Mutating a nanobody against acetone carboxylase subunit gamma

The target is acetone carboxylase subunit gamma from Mycobacteriaceae, possibly one domain of it: MSEYAALAKKWVEVTEKVAAGAWDGIECPKNADADVLIEIRKQRTGTDDARFEYWIHCPRCGAEIYFHSKDHYRPVPHSAD

The starting nanobody is: QVQLVESGGGLVQAGGSLRLSCAASGRTDDLYTMGWFRQAPGKEREIVGAIILFIPFPYYADSVRGRVTISRDYAQNTVYLQMNSLKPEDTAVYYCAASTRILTDDEFGPEGFDYWGQGTQVTVSS

A model of the two together, with the target as the first chain:
């Protein structure tokens, strides 16, 4: 596995954690002592429901991912009612 | 379906620069990998580089590393290939390609890509 592929796999794992709603404490693939941050913006579209823009980024190294989804991924509280 | 349309090809002197564009239309929400291939006469189609959703850095083939930049404008569904310090060896038909999968560098063969543009000729004179 190349250095590119190994780092890319770790970033895919970050996005999988975001999609699963497990946003707490996601380490930056390049900087294990830094966490990525996740920001979500609602984007209004004509007749369709809103789209969401996700911005996942490491403030340490500046790496960032943008993607759009019709679904809003949400942290799932571990405690119930 | 997805349509890919390349533009920006042409004739340029060695040492020059050229910017290619690839406009995607249709059902583009699932295009997780977009990239550029090239094919010189008598050669196999080869990856130039790719930009992959969820991976914050592009892939570049060794033959072009340091001389090209790939970027993507998500609002316009357009991918760009900026080529600098062009050499006669860069002469080829350049193809935009897209995949509905997240590909890694051992998957960047042509068979990994679902959609292809018609190609645009780049000719680098000595």

The site combines a helical face of the target, from Y4 to T15, with strand residues including I65 and F67. The nanobody meets it mainly through its CDR2 loop, while D29 in CDR1 forms a salt bridge with target R51. Numbering runs sequentially along each chain, not by an antibody scheme.

Every structure and outcome here is computed, with no assay behind it. Each candidate is made from the best design so far, called the template, and compared with it. Mutations are always in the binder.

Does D29N with F54L leave the nanobody binding the target better or worse than the template does?

Result: Worse, by prediction. In the template, D29 pairs with target R51, and F54 in CDR2 rests against target T15 and F67. Asparagine removes the charge and leaves no ion pair, leucine removes the aromatic ring, and the candidate has no reliable placement on the target. Either change could be responsible.

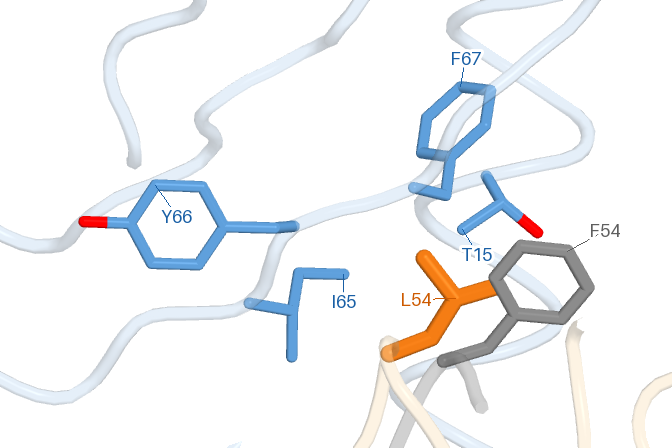
F54L near target T15, I65, Y66 and F67, with the old side chain gray, the new one orange and target residues blue. Each close-up shows one of several predicted models, with close polar atoms joined by dashes; the discussion ignores those that don't recur across predictions.

Claim: the I55G candidate is a better binder than the template. Agree or disagree?

Result: Disagree; it is predicted to bind worse. I55 in CDR2 lies against A8 and V12 on the target helix. Glycine offers no side chain to cover these nonpolar residues and makes the loop more flexible, both plausible reasons why the modelled complex becomes uncertain.

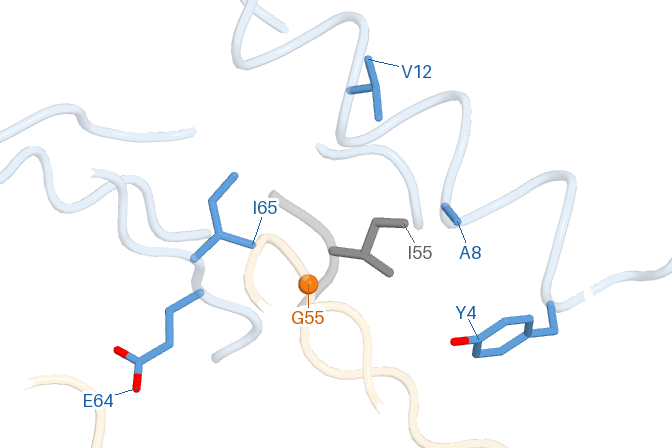
I55G beside target Y4, A8, V12, E64 and I65.

Is the F57G candidate expected to keep, gain or lose binding?

Result: It is likely to lose binding. The ring of F57, also in CDR2, sits against target Y4 and L7. Without it no dependable pose emerges, which suggests that this end of the helix needs a substantial hydrophobic partner.

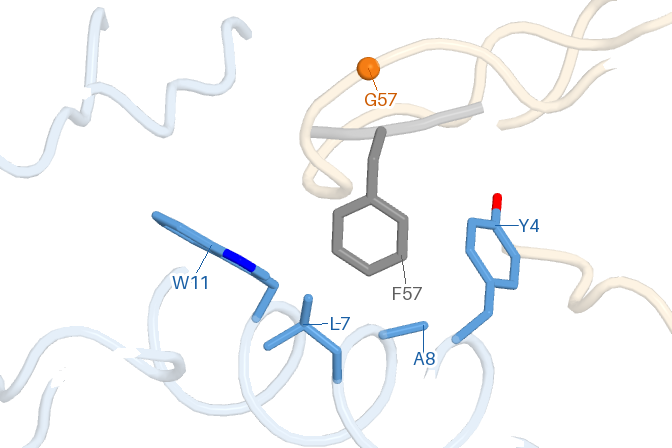
F57G beside target Y4, L7, A8 and W11.

Tell me whether the candidate with D29E and F54V holds the target more or less tightly than the template does.

Result: Neither; predicted binding is about equal, and the template stays. E29 keeps the negative charge and still touches target R51, though without the salt bridge. V54 retains target T15 but loses F67. In this pose, then, a ring at position 54 seems dispensable, at least alongside E29.

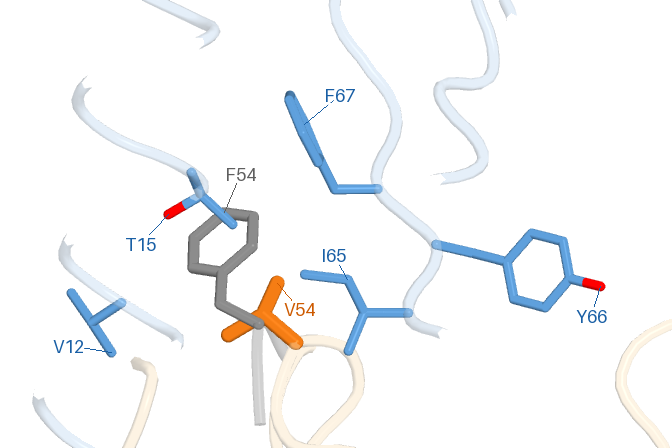
F54V near target V12, T15, I65, Y66 and F67.

Claim: P56K improves on the template. Agree or disagree?

Result: Disagree; the prediction is weaker binding. P56 in CDR2 nestles against target W11, A63, E64 and I65. Lysine might in principle pair with E64, but the candidate finds no convincing fit. A long, charged side chain is probably hard to accommodate in this compact, largely nonpolar spot.

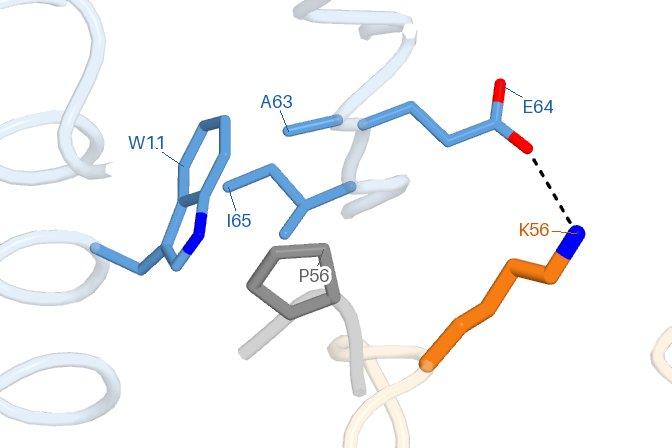
P56K beside target W11, A63, E64 and I65.

Should a candidate with L53M, F57H and P58N keep, gain or lose binding?

Result: It is expected to lose binding. Among these CDR2 residues, L53 contacts target F67, F57 covers target Y4 and L7, and P58 only grazes Y4. After the mutations the pose is in doubt. Histidine's smaller, more polar ring may suit the helix poorly, but the three effects cannot be separated.

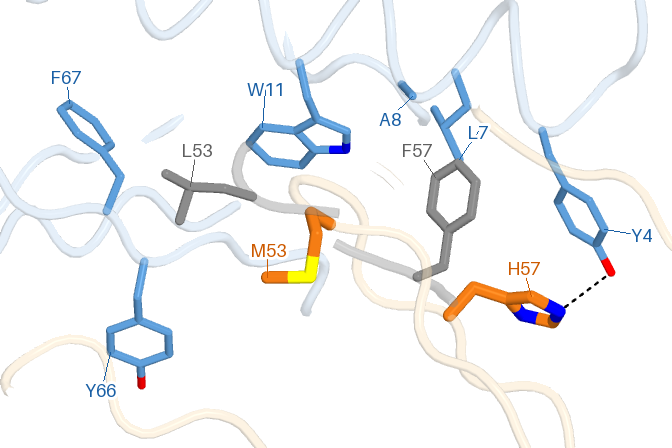
F57H and L53M near target Y4, L7, A8, W11, Y66 and F67.

Does the Y59V candidate bind the target better or worse than the template does?

Result: Worse, as modelled. Y59 in CDR2 leans on target Y4, one aromatic ring against another. Valine is probably too short to preserve that contact, and the nanobody no longer settles into a trustworthy position.

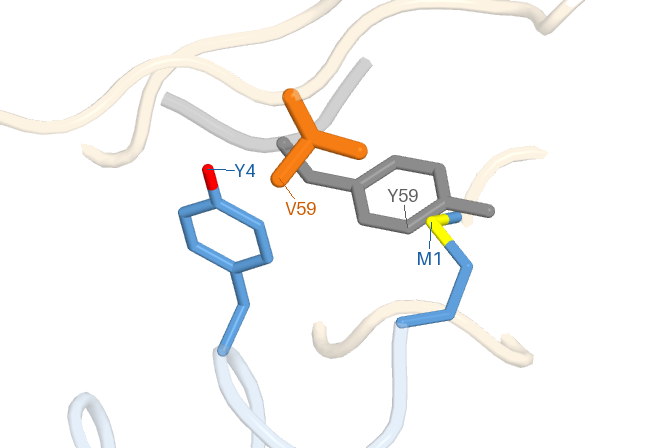
Y59V beside target M1 and Y4.

Claim: I52L, Y59F and I102M together make a better binder. Agree or disagree?

Result: Disagree; it is computed to be about equal, so none is carried forward. F59 still meets target Y4, suggesting that the ring at this position matters more than its hydroxyl. L52 in CDR2 and M102 in CDR3 brush target Y4 and V12 respectively, as their predecessors do. Binder Y74, in the framework, gains a contact with target Y66 without apparent benefit.

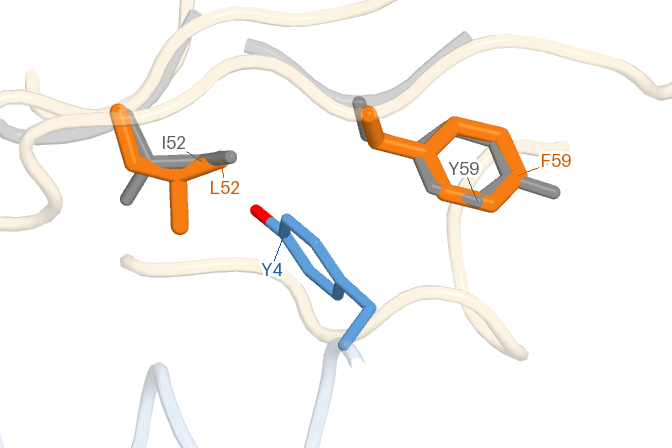
Y59F and I52L beside target Y4.

Would the D29Y candidate be expected to keep, gain or lose binding?

Result: A loss is likely. A bulky, neutral tyrosine cannot reproduce the salt bridge to target R51, and no clear pose is found. Both candidates that neutralize position 29 fare worse, while the one with glutamate holds level, so a negative charge appears useful here.

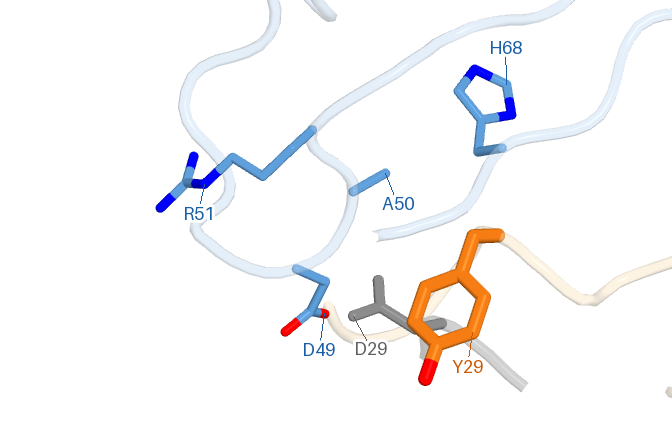
D29Y near target D49, A50, R51 and H68.

Tell me whether D105G, P110E and G112Y leave the nanobody a better or a worse binder than the template.

Result: Better, by prediction, and this candidate becomes the template. All three lie in CDR3. D105 lightly touches target S2 and A5, and G105 is just as marginal against Y4 and A5. Positions 110 and 112 make no lasting target contact before or after. The contacts do not explain the gain, and no single mutation can be credited.

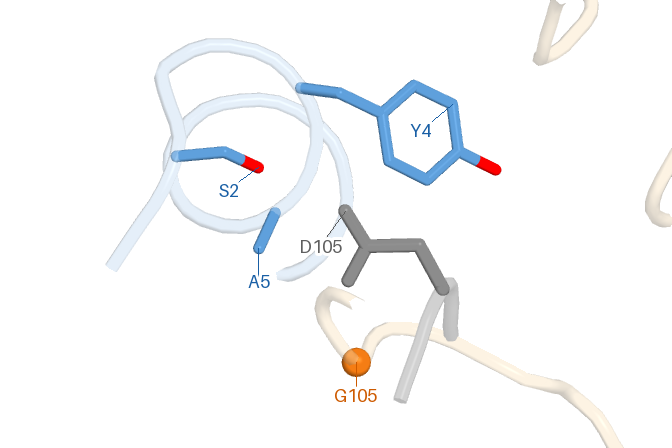
D105G beside target S2, Y4 and A5.

Claim: the candidate with P56S and G105D binds better than the template. Agree or disagree?

Result: Agree; it is predicted to bind far better and becomes the template. The pose shifts. Where P56 sits against target W11, A63, E64 and I65, S56 only skims Y66 and H68. Binder F54 gains a backbone-to-backbone hydrogen bond with target H68, binder I55 trades target A8 for I65, and binder Y74 reaches target R51.

The restored D105 stays in light contact with target Y4 and A5. Replacing rigid proline with a small residue may free CDR2 to lie along the target strand, though P56S is not tested alone.

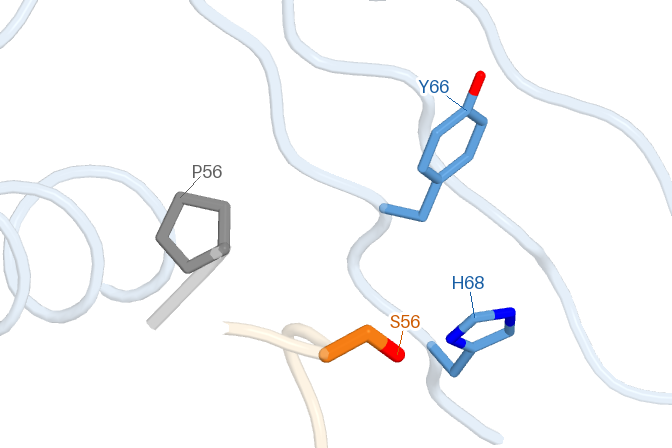
P56S near target Y66 and H68, with the old binder laid onto the new pose.

Is a candidate with I52L and F108Y likely to keep, gain or lose binding?

Result: It is predicted to lose a great deal of binding. I52 sits at the fringe of target Y4 and A8, and F108 in CDR3 presses on Y4. Though both mutations are conservative, the candidate cannot be placed reliably. The added hydroxyl may fit badly, or leucine, tolerated in the earlier pose, may not suit this one.

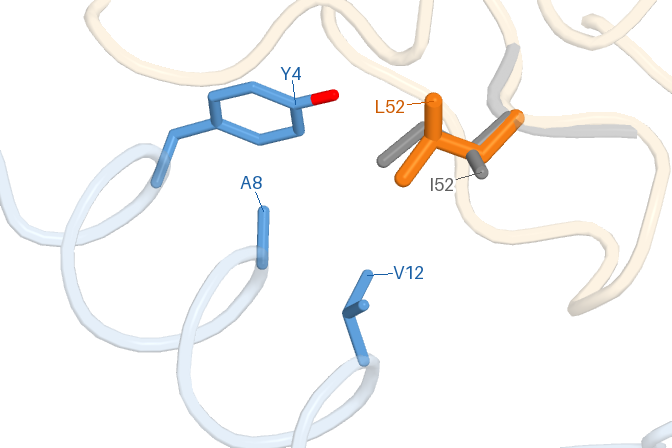
I52L near target Y4, A8 and V12, with the candidate laid onto the template's pose.

With F54W and F57M, does the nanobody bind more strongly or more weakly than the template?

Result: Far more weakly, as computed. In the template, F54 now contacts target V12, T15 and F67 besides its backbone bond to H68, while F57 spans target Y4, L7, A8 and W11. The candidate lacks a credible pose. Tryptophan may crowd the first site, and flexible methionine may fill the second less well than a flat ring.

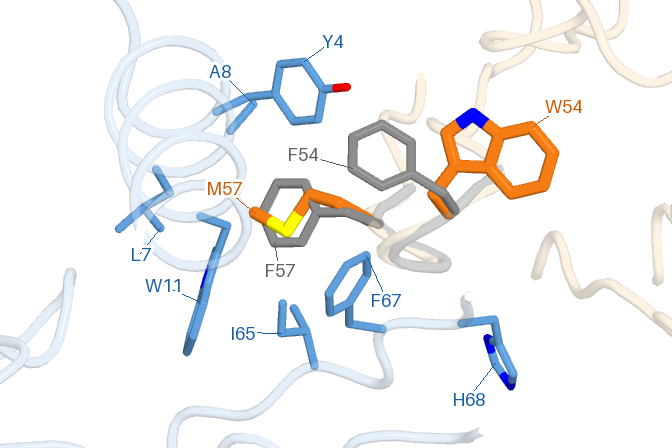
F54W and F57M among target Y4, L7, A8, W11, I65, F67 and H68, with the candidate laid onto the template's pose.

Claim: I55V, P58V and Y59V together outdo the template. Agree or disagree?

Result: Disagree; predicted binding is far worse. I55 rests on target I65 and F67, P58 is at the edge of target Y4, and Y59 lies against it. The valines shorten two contacting side chains and remove a proline's constraint, and the pose becomes unresolved. Y59V is unfavorable alone in the earlier pose, so it probably contributes.

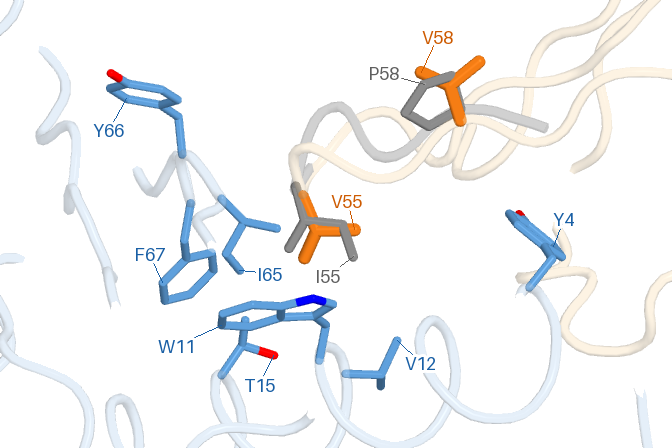
I55V and P58V near target Y4, W11, V12, T15, I65, Y66 and F67, with the candidate laid onto the template's pose.

With F57L and F108L, is binding expected to hold, rise or fall?

Result: It is expected to fall sharply. Both phenylalanines contact target Y4, and F57 also covers L7, A8 and W11. Leucine is hydrophobic but lacks their broad, flat face, and no firm placement remains. Hydrophobicity alone seems insufficient at one or both positions.

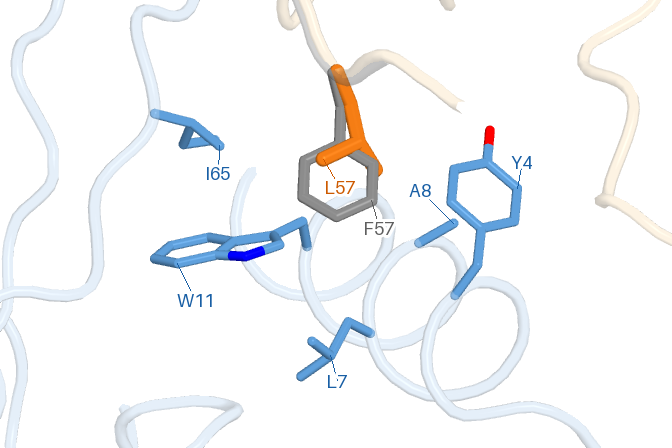
F57L near target Y4, L7, A8, W11 and I65, with the candidate laid onto the template's pose.

Tell me whether the Y112N candidate binds the target better or worse than the template does.

Result: Better, as modelled, and it becomes the template. Neither tyrosine nor asparagine at this position keeps a contact with the target. Elsewhere in CDR3, binder T104 comes to rest on target Y4 while binder F108 draws back from it. The effect is presumably indirect, through the shape of the loop.

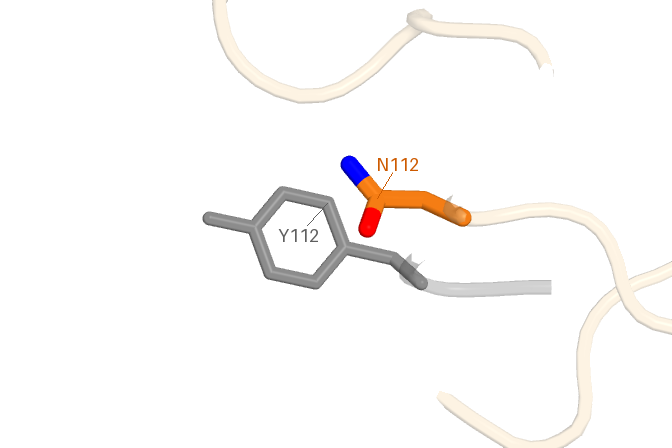
Y112N, with no target residue close enough to be drawn.

Claim: the F54I candidate is a better binder than the template. Agree or disagree?

Result: Disagree; it is predicted to bind worse. I54 keeps the contact with target F67 but loses V12 and the backbone hydrogen bond to H68. Valine is tolerated in the earlier pose, which lacks that bond. In the shifted pose, the ring of F54 may help hold the backbone in place.

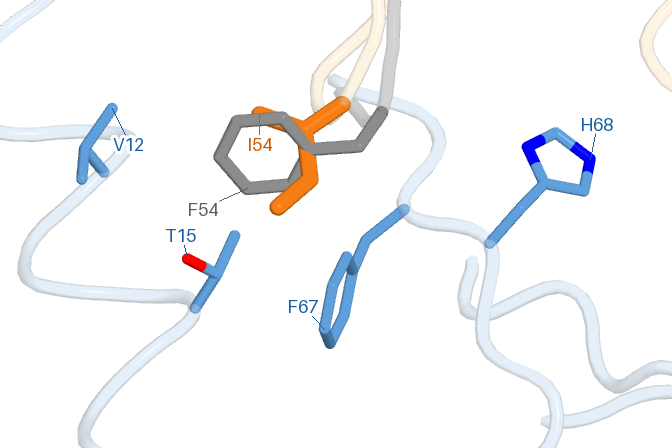
F54I beside target V12, T15, F67 and H68.

Should the candidate with I52E and F108L keep, gain or lose binding?

Result: A large loss is predicted. I52 only grazes target Y4 and A8, and F108 now only grazes Y4, yet the candidate has no dependable pose. Such light contacts hardly explain it. Glutamate may put a charge in nonpolar surroundings, or these residues may support the binder's own loops.

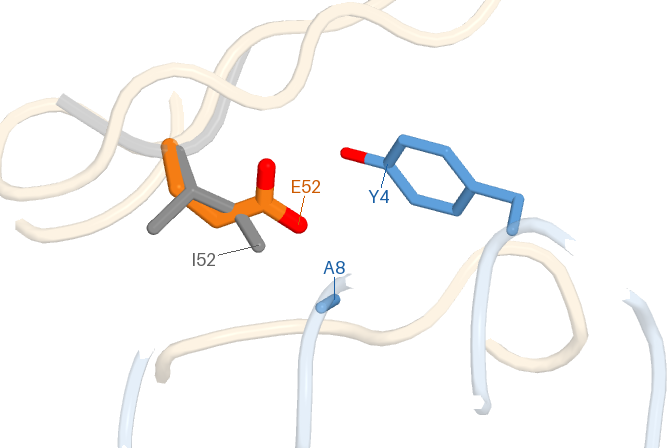
I52E near target Y4 and A8, with the candidate laid onto the template's pose.

The best design overall is the template left by Y112N. It differs from the start by P56S, P110E and G112N, has a confidently modelled interface, and is predicted to bind far better: QVQLVESGGGLVQAGGSLRLSCAASGRTDDLYTMGWFRQAPGKEREIVGAIILFISFPYYADSVRGRVTISRDYAQNTVYLQMNSLKPEDTAVYYCAASTRILTDDEFGEENFDYWGQGTQVTVSS

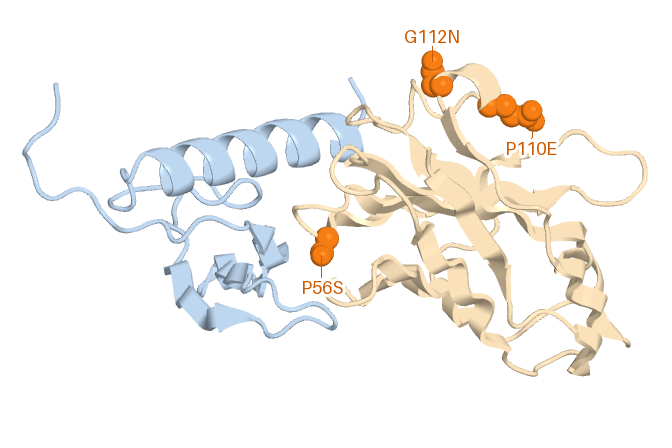
The whole final complex, with the target pale blue, the binder pale orange and the side chains that differ from the start as orange spheres.

What does this target want from a binder? The predictions favor a hydrophobic CDR2 that covers the helix and bonds to the strand beside it. Binder F57 covers target Y4, L7, A8, W11 and I65, and binder Y59 adds a ring against Y4. Binder F54 meets target V12 and F67, binder I55 meets I65, and their backbones hydrogen bond to target H68 and Y66 respectively. A small serine at 56 accompanies this arrangement.

Around that core, the favored design keeps an acid at 29, now paired with target K70. Binder Y74 hydrogen bonds to target R51 and touches H68. Binder T104 and D105 lie against target Y4, with D105 also hydrogen bonding to target S2. At 112, away from the target, asparagine is preferred to tyrosine.

The predictions argue against neutralizing D29, stripping the side chain from I55, placing lysine at 56, or giving up the rings at 57, 59 and, in the final pose, 54. Binder I52 and F108 also look best left alone in that pose, although they are only ever changed alongside other mutations.